Designing a minibinder against a Dysgonomonas Mor domain protein

The target was a Mor transcription activator domain-containing protein from an unclassified Dysgonomonas, or possibly one domain of it.

Target sequence: MKVFEALTFARPLVESILQAGANPKDVQYLEMYSEYLRLEGEGHKKVYIAAVLSDEYDITERTFYDIIKRLGRDLN

Starting design, an 82-residue minibinder: SIENLSEEQKEELVNYLEEIKDEAESKKTKRIESLTKRIERLEEKGKDEERIKELEGKVERTEARKENTTEYYENAIEYVQQ

Backbone model:
Amino acid sequence: MKVFEALTFARPLVESILQAGANPKDVQYLEMYSEYLRLEGEGHKKVYIAAVLSDEYDITERTFYDIIKRLGRDLN
Amino acid sequence: SIENLSEEQKEELVNYLEEIKDEAESKKTKRIESLTKRIERLEEKGKDEERIKELEGKVERTEARKENTTEYYENAIEYVQQ
């Protein structure tokens, strides 16, 4: 199970923090992660996706990649 | 699990969740204010109706995200306090 899935569907935010060390600040980017998956599934390049979504969510591209990496990490 | 936390630990967690909620709300409010000022400047110049429409969309979506974010953290706080 990915951190994204735990935070969205499978567990309360509190349990995700305790079990996996999930960053609770990333909850505000769950929709961004869903859009990332959609755009990636449509065949867009990651560089393009990062530019579009970082602008939409008012973060740097570096921050975008860090968030996607954290939310996409598998839980132990 | 929440069951393993003392009342003091639960209070600390609630305070932390409230802090995160307030920070997230503040960031989105500042983003909305910044976008709104950009819209006003473009309107004063009579320029770029398409760009204004794009920015208005970002304001609307940011407002929705602010509400959704607030709700998520409030639900998490309620869960800790139950």

The site on the target combined a hydrophobic patch (Leu13, Val14, Ile17, Pro24, Val27), the polar residues Lys25 and Gln28, and an acidic region (Glu31, Asp55, Glu56, Asp58) around Tyr57. The binder faced it with two helices. All structures and effects on binding here were computed, so they are plausible guesses and not measurements.

Each trial mutated the best design so far, called the template. Mutated residues always belong to the binder, and the partners they touch belong to the target.

1. Ile2 to Arg was paired with Lys58 to Asn. Ile2, in the opening loop, made a backbone hydrogen bond to the target's Glu15, while Lys58, on helix 2, formed a salt bridge with Asp55. The variant ranked far lower. It could not be placed reliably on the target, and neither mutation could be blamed individually.

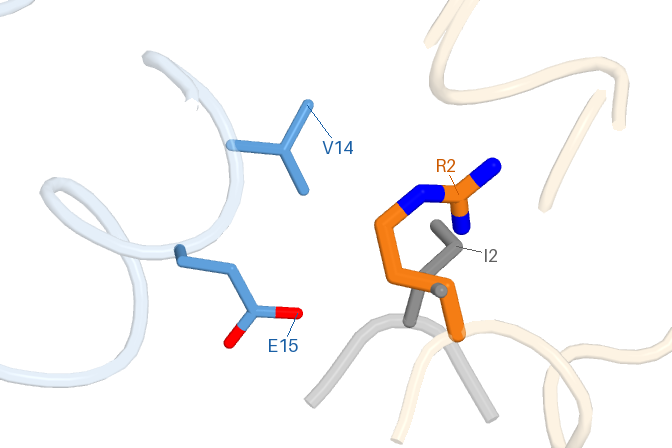
Ile2 to Arg overlaid on the template's pose, with the old side chain gray, the new one orange, and target residues Val14 and Glu15 blue. In every panel, a dashed line is a polar contact in that particular model; the discussion ignores those that don't recur across predictions.

2. Tyr16 to Met came with Arg65 to Ile. Tyr16, on helix 1, lay against the target's Pro24. Arg65, on helix 2, formed salt bridges with Glu31 and Glu56 and a hydrogen bond with Tyr57. The modelled interface deteriorated severely, leaving no dependable pose. Isoleucine can make none of those polar bonds, a plausible cause, although the methionine may have contributed.

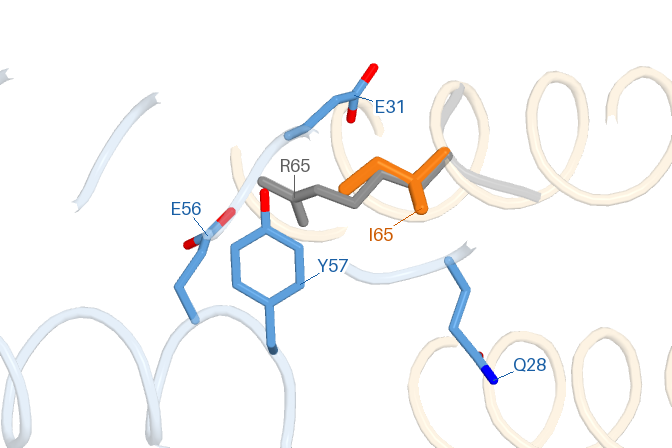
Arg65 to Ile overlaid on the template's pose, with target residues Gln28, Glu31, Glu56 and Tyr57.

3. This trial combined Ile20 to Ala and Tyr72 to Ile. Ile20, on helix 1, touched the target's Pro24 and Lys25. Tyr72, on helix 2, touched Leu13 and Val27 and hydrogen-bonded to the Leu7 backbone. The design ranked higher and became the template. Ala20 kept both partners, while Ile72 kept only Val27. Elsewhere, the binder's Leu5, Tyr16 and Glu23 gained packing against Leu18, Ile17 and Lys25 respectively, though some contacts with Pro12, Leu13 and Glu15 disappeared. Smaller side chains may have let the helices settle differently.

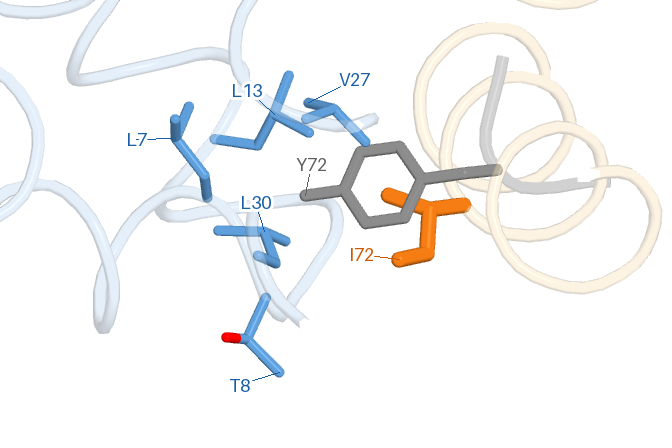
Tyr72 to Ile among the target's Leu7, Thr8, Leu13, Val27 and Leu30.

4. Lys58 to Ala changed only the residue paired with the target's Asp55. It was predicted to be very damaging, and no trustworthy complex emerged. Alanine probably gave up the salt bridge while offering too little surface in exchange.

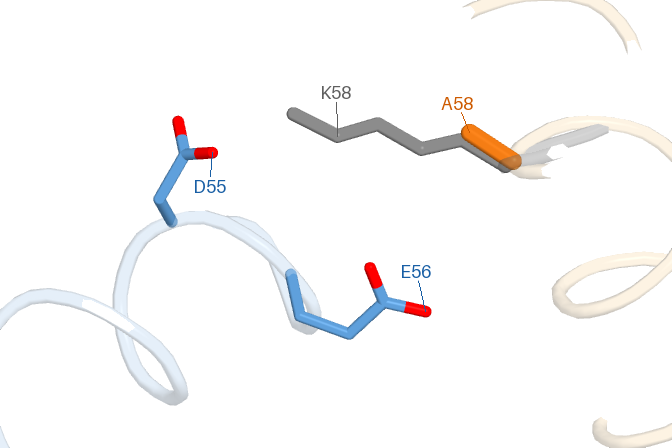
Lys58 to Ala overlaid on the template's pose, near the target's Asp55 and Glu56.

5. Glu23 to Leu replaced a helix 1 residue that both rested against the target's Lys25 and formed a salt bridge with it. The modelled interaction became much weaker, with the binder's placement uncertain. Leucine can pack but carries no charge, which suggested that the charge pairing mattered.

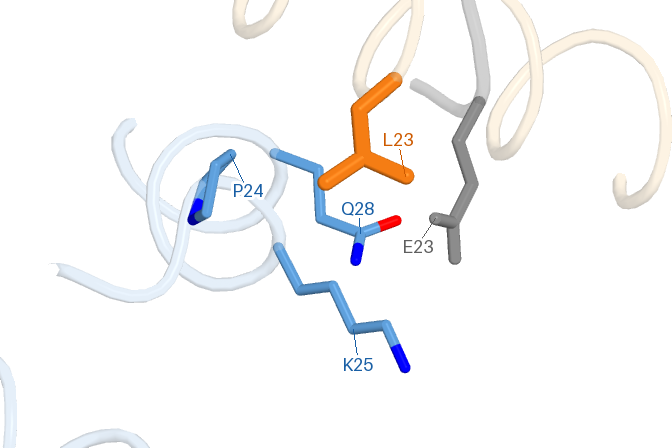
Glu23 to Leu beside the target's Pro24, Lys25 and Gln28.

6. Arg31 to His altered a helix 1 residue that hydrogen-bonded to the backbone of the target's Asp55 and met Asp58 through packing and a salt bridge. The modelled interface improved, and the mutation was carried forward. His31 retained only the packing against Asp58. The contacts did not explain the gain, though a shorter side chain may cost less to hold still.

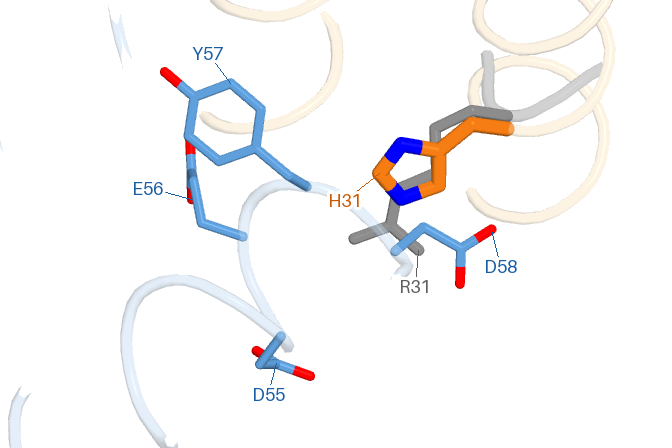
Arg31 to His with the target's Asp55, Glu56, Tyr57 and Asp58.

7. Lys28 to Glu accompanied Lys58 to Arg. Lys28, on helix 1, hydrogen-bonded to the target's Gln28, and Lys58 now touched Glu56 as well as pairing with Asp55. The result ranked far below the template. Arg58 formed salt bridges with both acids, but Glu28 hardly reached Gln28, and the binder's Arg65 and Asn68 lost their hydrogen bonds to Tyr57 and Glu31. Those losses may have outweighed the added charge pairing.

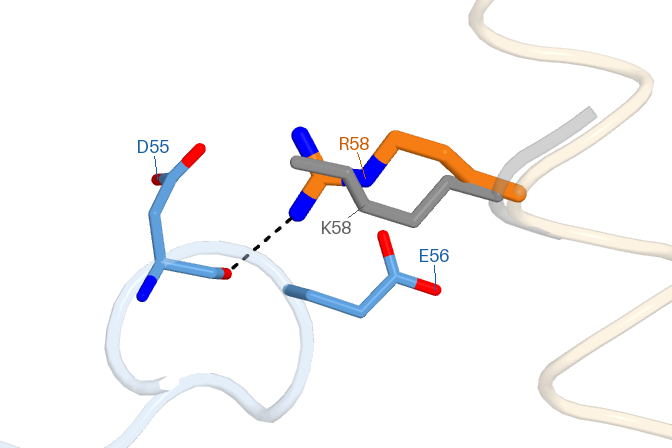
Lys58 to Arg facing the target's Asp55 and Glu56.

8. Lys58 to Leu put a hydrophobic side chain where lysine had met the target's Asp55 and Glu56. The modelled interaction weakened sharply, and no reliable pose was found. As with alanine, apparently nothing compensated for the missing salt bridge.

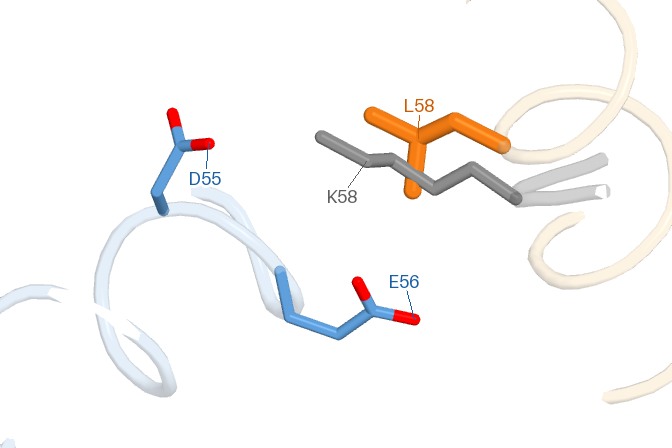
Lys58 to Leu next to the target's Asp55 and Glu56.

9. Asn68 to Arg and Thr69 to Val changed neighbours on helix 2. Asn68 hydrogen-bonded to the target's Glu31, and Thr69 leaned on Gln28. The pair was predicted to be tolerated, ranking about level, and the template stayed unchanged. Arg68 formed a salt bridge with Glu31, while Val69, similar in shape to threonine, still touched Gln28. Each seemed to take over its predecessor's job.

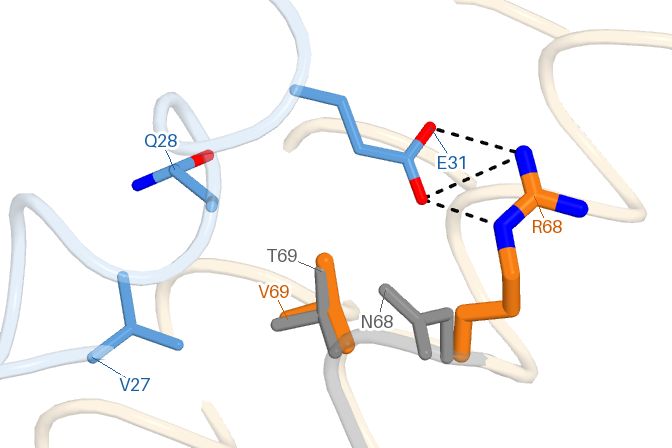
Asn68 to Arg and Thr69 to Val with the target's Val27, Gln28 and Glu31.

10. Glu23 to Gln was combined with Ala76 to Gln. Glu23 paired with the target's Lys25, and Ala76, on helix 2, sat against Leu13. This design ranked much lower and lacked a credible pose. Neutralizing position 23 or pushing a larger polar group into the hydrophobic patch could each have been responsible.

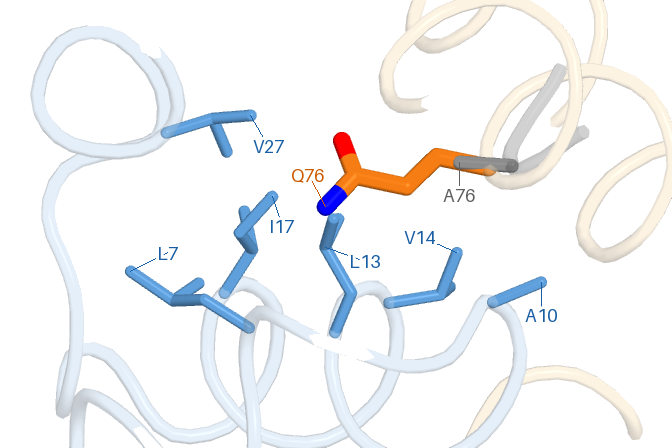
Ala76 to Gln overlaid on the template's pose, among the target's Leu7, Ala10, Leu13, Val14, Ile17 and Val27.

11. Ala76 to Leu enlarged the side chain facing the target's Leu13 while keeping it hydrophobic. The variant ranked lower. Leu76 reached both Leu13 and Val14, and the binder's Leu17 gained contact with Pro24. However, its Ser1, Tyr16 and Tyr79 lost hold of Glu15, Ile17 and Ala10 respectively. The extra bulk probably shifted the surrounding fit.

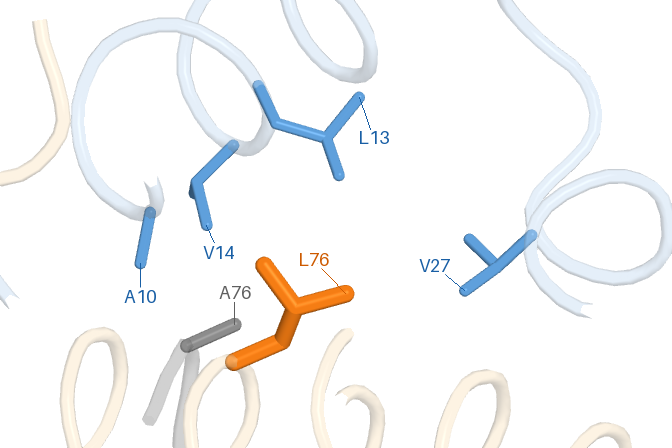
Ala76 to Leu beside the target's Ala10, Leu13, Val14 and Val27.

12. Arg65 to Leu came with Tyr73 to Ile. Arg65 engaged the target's Glu56 and Tyr57, while Tyr73, on helix 2, touched Pro24 and Val27 and hydrogen-bonded to the Pro24 backbone. Together the mutations were predicted to be highly damaging, with no well-defined complex. Losing the arginine's polar bonds was again a likely factor, though it was not isolated.

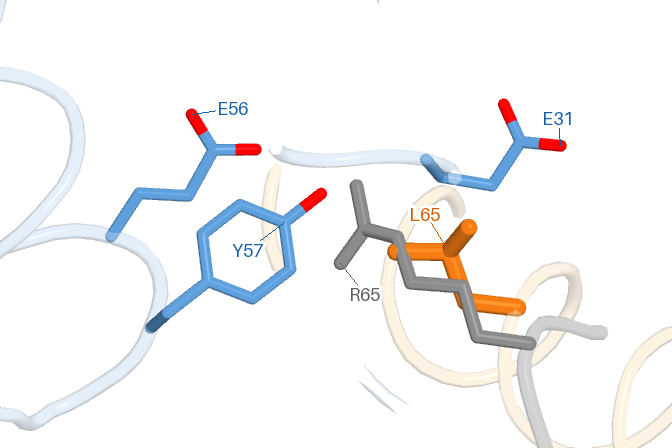
Arg65 to Leu with the target's Glu31, Glu56 and Tyr57.

13. Glu23 to Gln and Arg61 to Glu changed the salt-bridge partners of the target's Lys25 and Glu56. The modelled interface deteriorated greatly, and the pose became uncertain. Besides removing both pairings, the mutations put a negative charge on helix 2 near the acidic region, which may have repelled it.

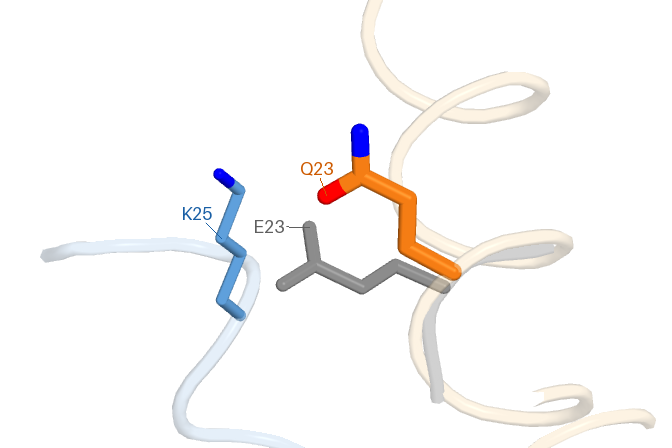
Glu23 to Gln overlaid on the template's pose, beside the target's Lys25.

14. Leu17 to Phe was tried with Asn68 to Tyr. Leu17, on helix 1, only grazed the target's Leu13, Ile17 and Pro24, and Asn68 hydrogen-bonded to Glu31. The design ranked far lower. Phe17 packed against Leu13, Val14, Ile17 and Pro24, while Tyr68 left Glu31 for Met1. The binder's Ser1, Tyr16 and Ala76 all lost contacts, so the large rings may have gained their packing at the expense of the wider fit.

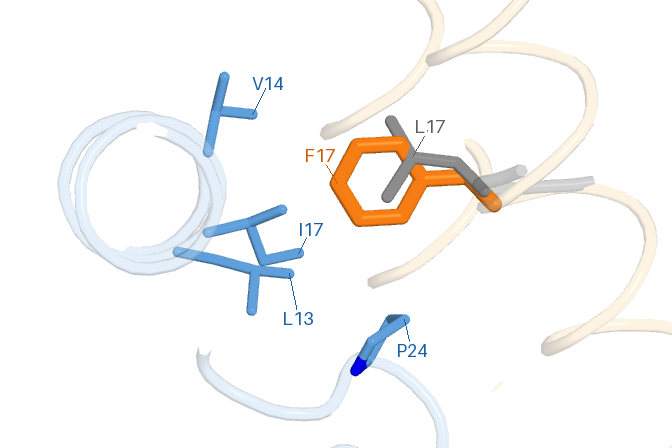
Leu17 to Phe among the target's Leu13, Val14, Ile17 and Pro24.

15. Lys58 to Ile was paired with Tyr73 to Leu. Lys58 met the target's Asp55 and Glu56, while Tyr73 touched Val27 and Pro24, hydrogen-bonding to the latter's backbone. The combination was predicted to be advantageous and became the template. Ile58 rested on Glu56 and Leu73 on Val27, with both polar bonds gone. The contacts did not explain why this succeeded when leucine at position 58 had not. Isoleucine's different branching may have fitted better, or Leu73 may have outweighed a cost at 58.

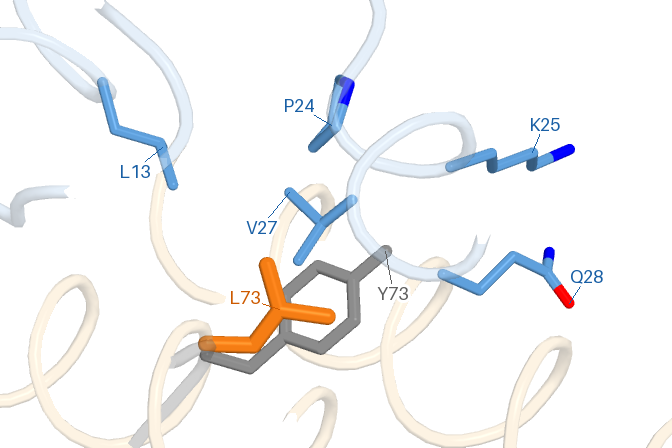
Tyr73 to Leu with the target's Leu13, Pro24, Lys25, Val27 and Gln28.

16. Arg65 to His accompanied Leu73 to Ser. Arg65 lay against the target's Glu31 and bonded with Glu56 and Tyr57, and Leu73 covered Val27. The modelled interaction grew much weaker, without a dependable pose. Histidine is shorter than arginine and mostly neutral, and serine offers little hydrophobic surface, so both regions may have suffered.

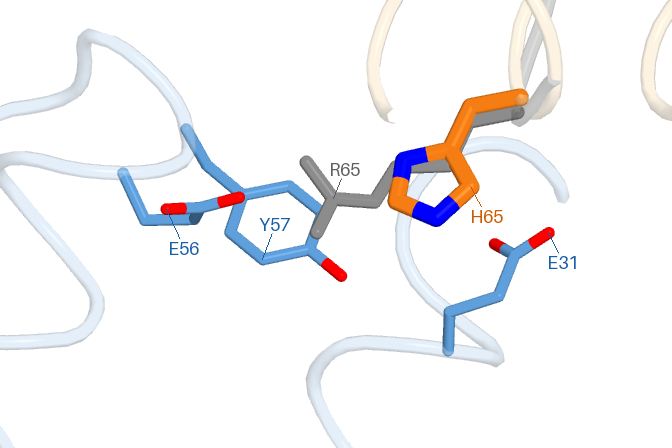
Arg65 to His overlaid on the template's pose, near the target's Glu31, Glu56 and Tyr57.

17. Glu23 to Gln and Arg61 to His replaced the residues paired with the target's Lys25 and Glu56. The variant ranked far lower and could not be positioned with confidence. Unlike trial 13, it introduced no acid, suggesting that losing these salt bridges was harmful even without one facing Glu56.

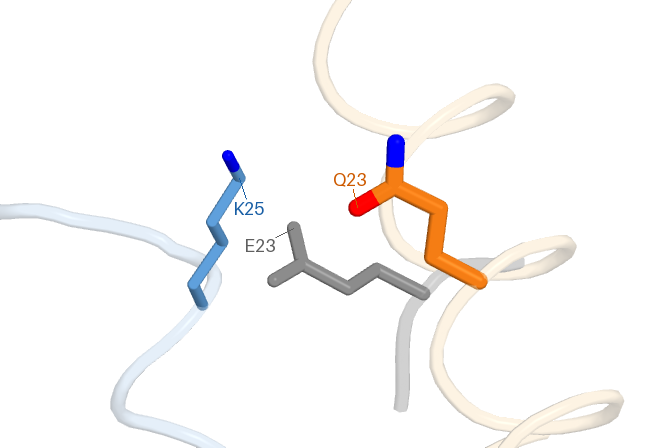
Glu23 to Gln overlaid on the template's pose, with target residue Lys25.

The best design came from trial 15. It carried Ile20 to Ala, Arg31 to His, Lys58 to Ile, Tyr72 to Ile and Tyr73 to Leu, ranked far higher than the start, and had a confidently predicted interface.

Final sequence: SIENLSEEQKEELVNYLEEAKDEAESKKTKHIESLTKRIERLEEKGKDEERIKELEGIVERTEARKENTTEILENAIEYVQQ

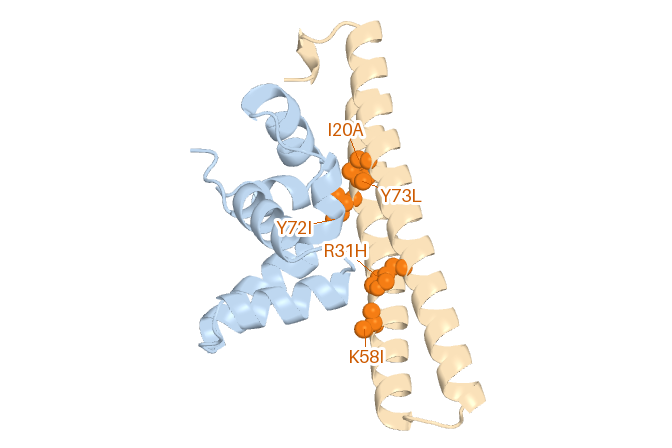
The final complex, with the target pale blue, the binder pale orange, and side chains that differ from the start as orange spheres.

Against the target's hydrophobic patch, the predictions favored small or medium aliphatic side chains on the binder: Ala20 at Pro24, Ile72 and Leu73 at Val27, and Ala76 at Leu13. The changes at 20, 72 and 73 arrived in paired mutations, so their separate worth remained unknown. Around them, the binder's Leu5, Leu13, Tyr16, Tyr79 and Val80 extended the packing.

On the polar side, the predictions favored an acid at binder position 23 for the target's Lys25, arginines at 61 and 65 for Glu56, and hydrogen-bond donors at 28 and 68 for Gln28 and Glu31. Of these, only position 23 was tested alone. Not every salt bridge was needed, since histidine was preferred at 31 and isoleucine served at 58 alongside Leu73. The changes to avoid were extra bulk at 76, aromatic rings at 17 and 68 together, alanine or leucine alone at 58, and combinations that removed the native charge at 23, 61 or 65.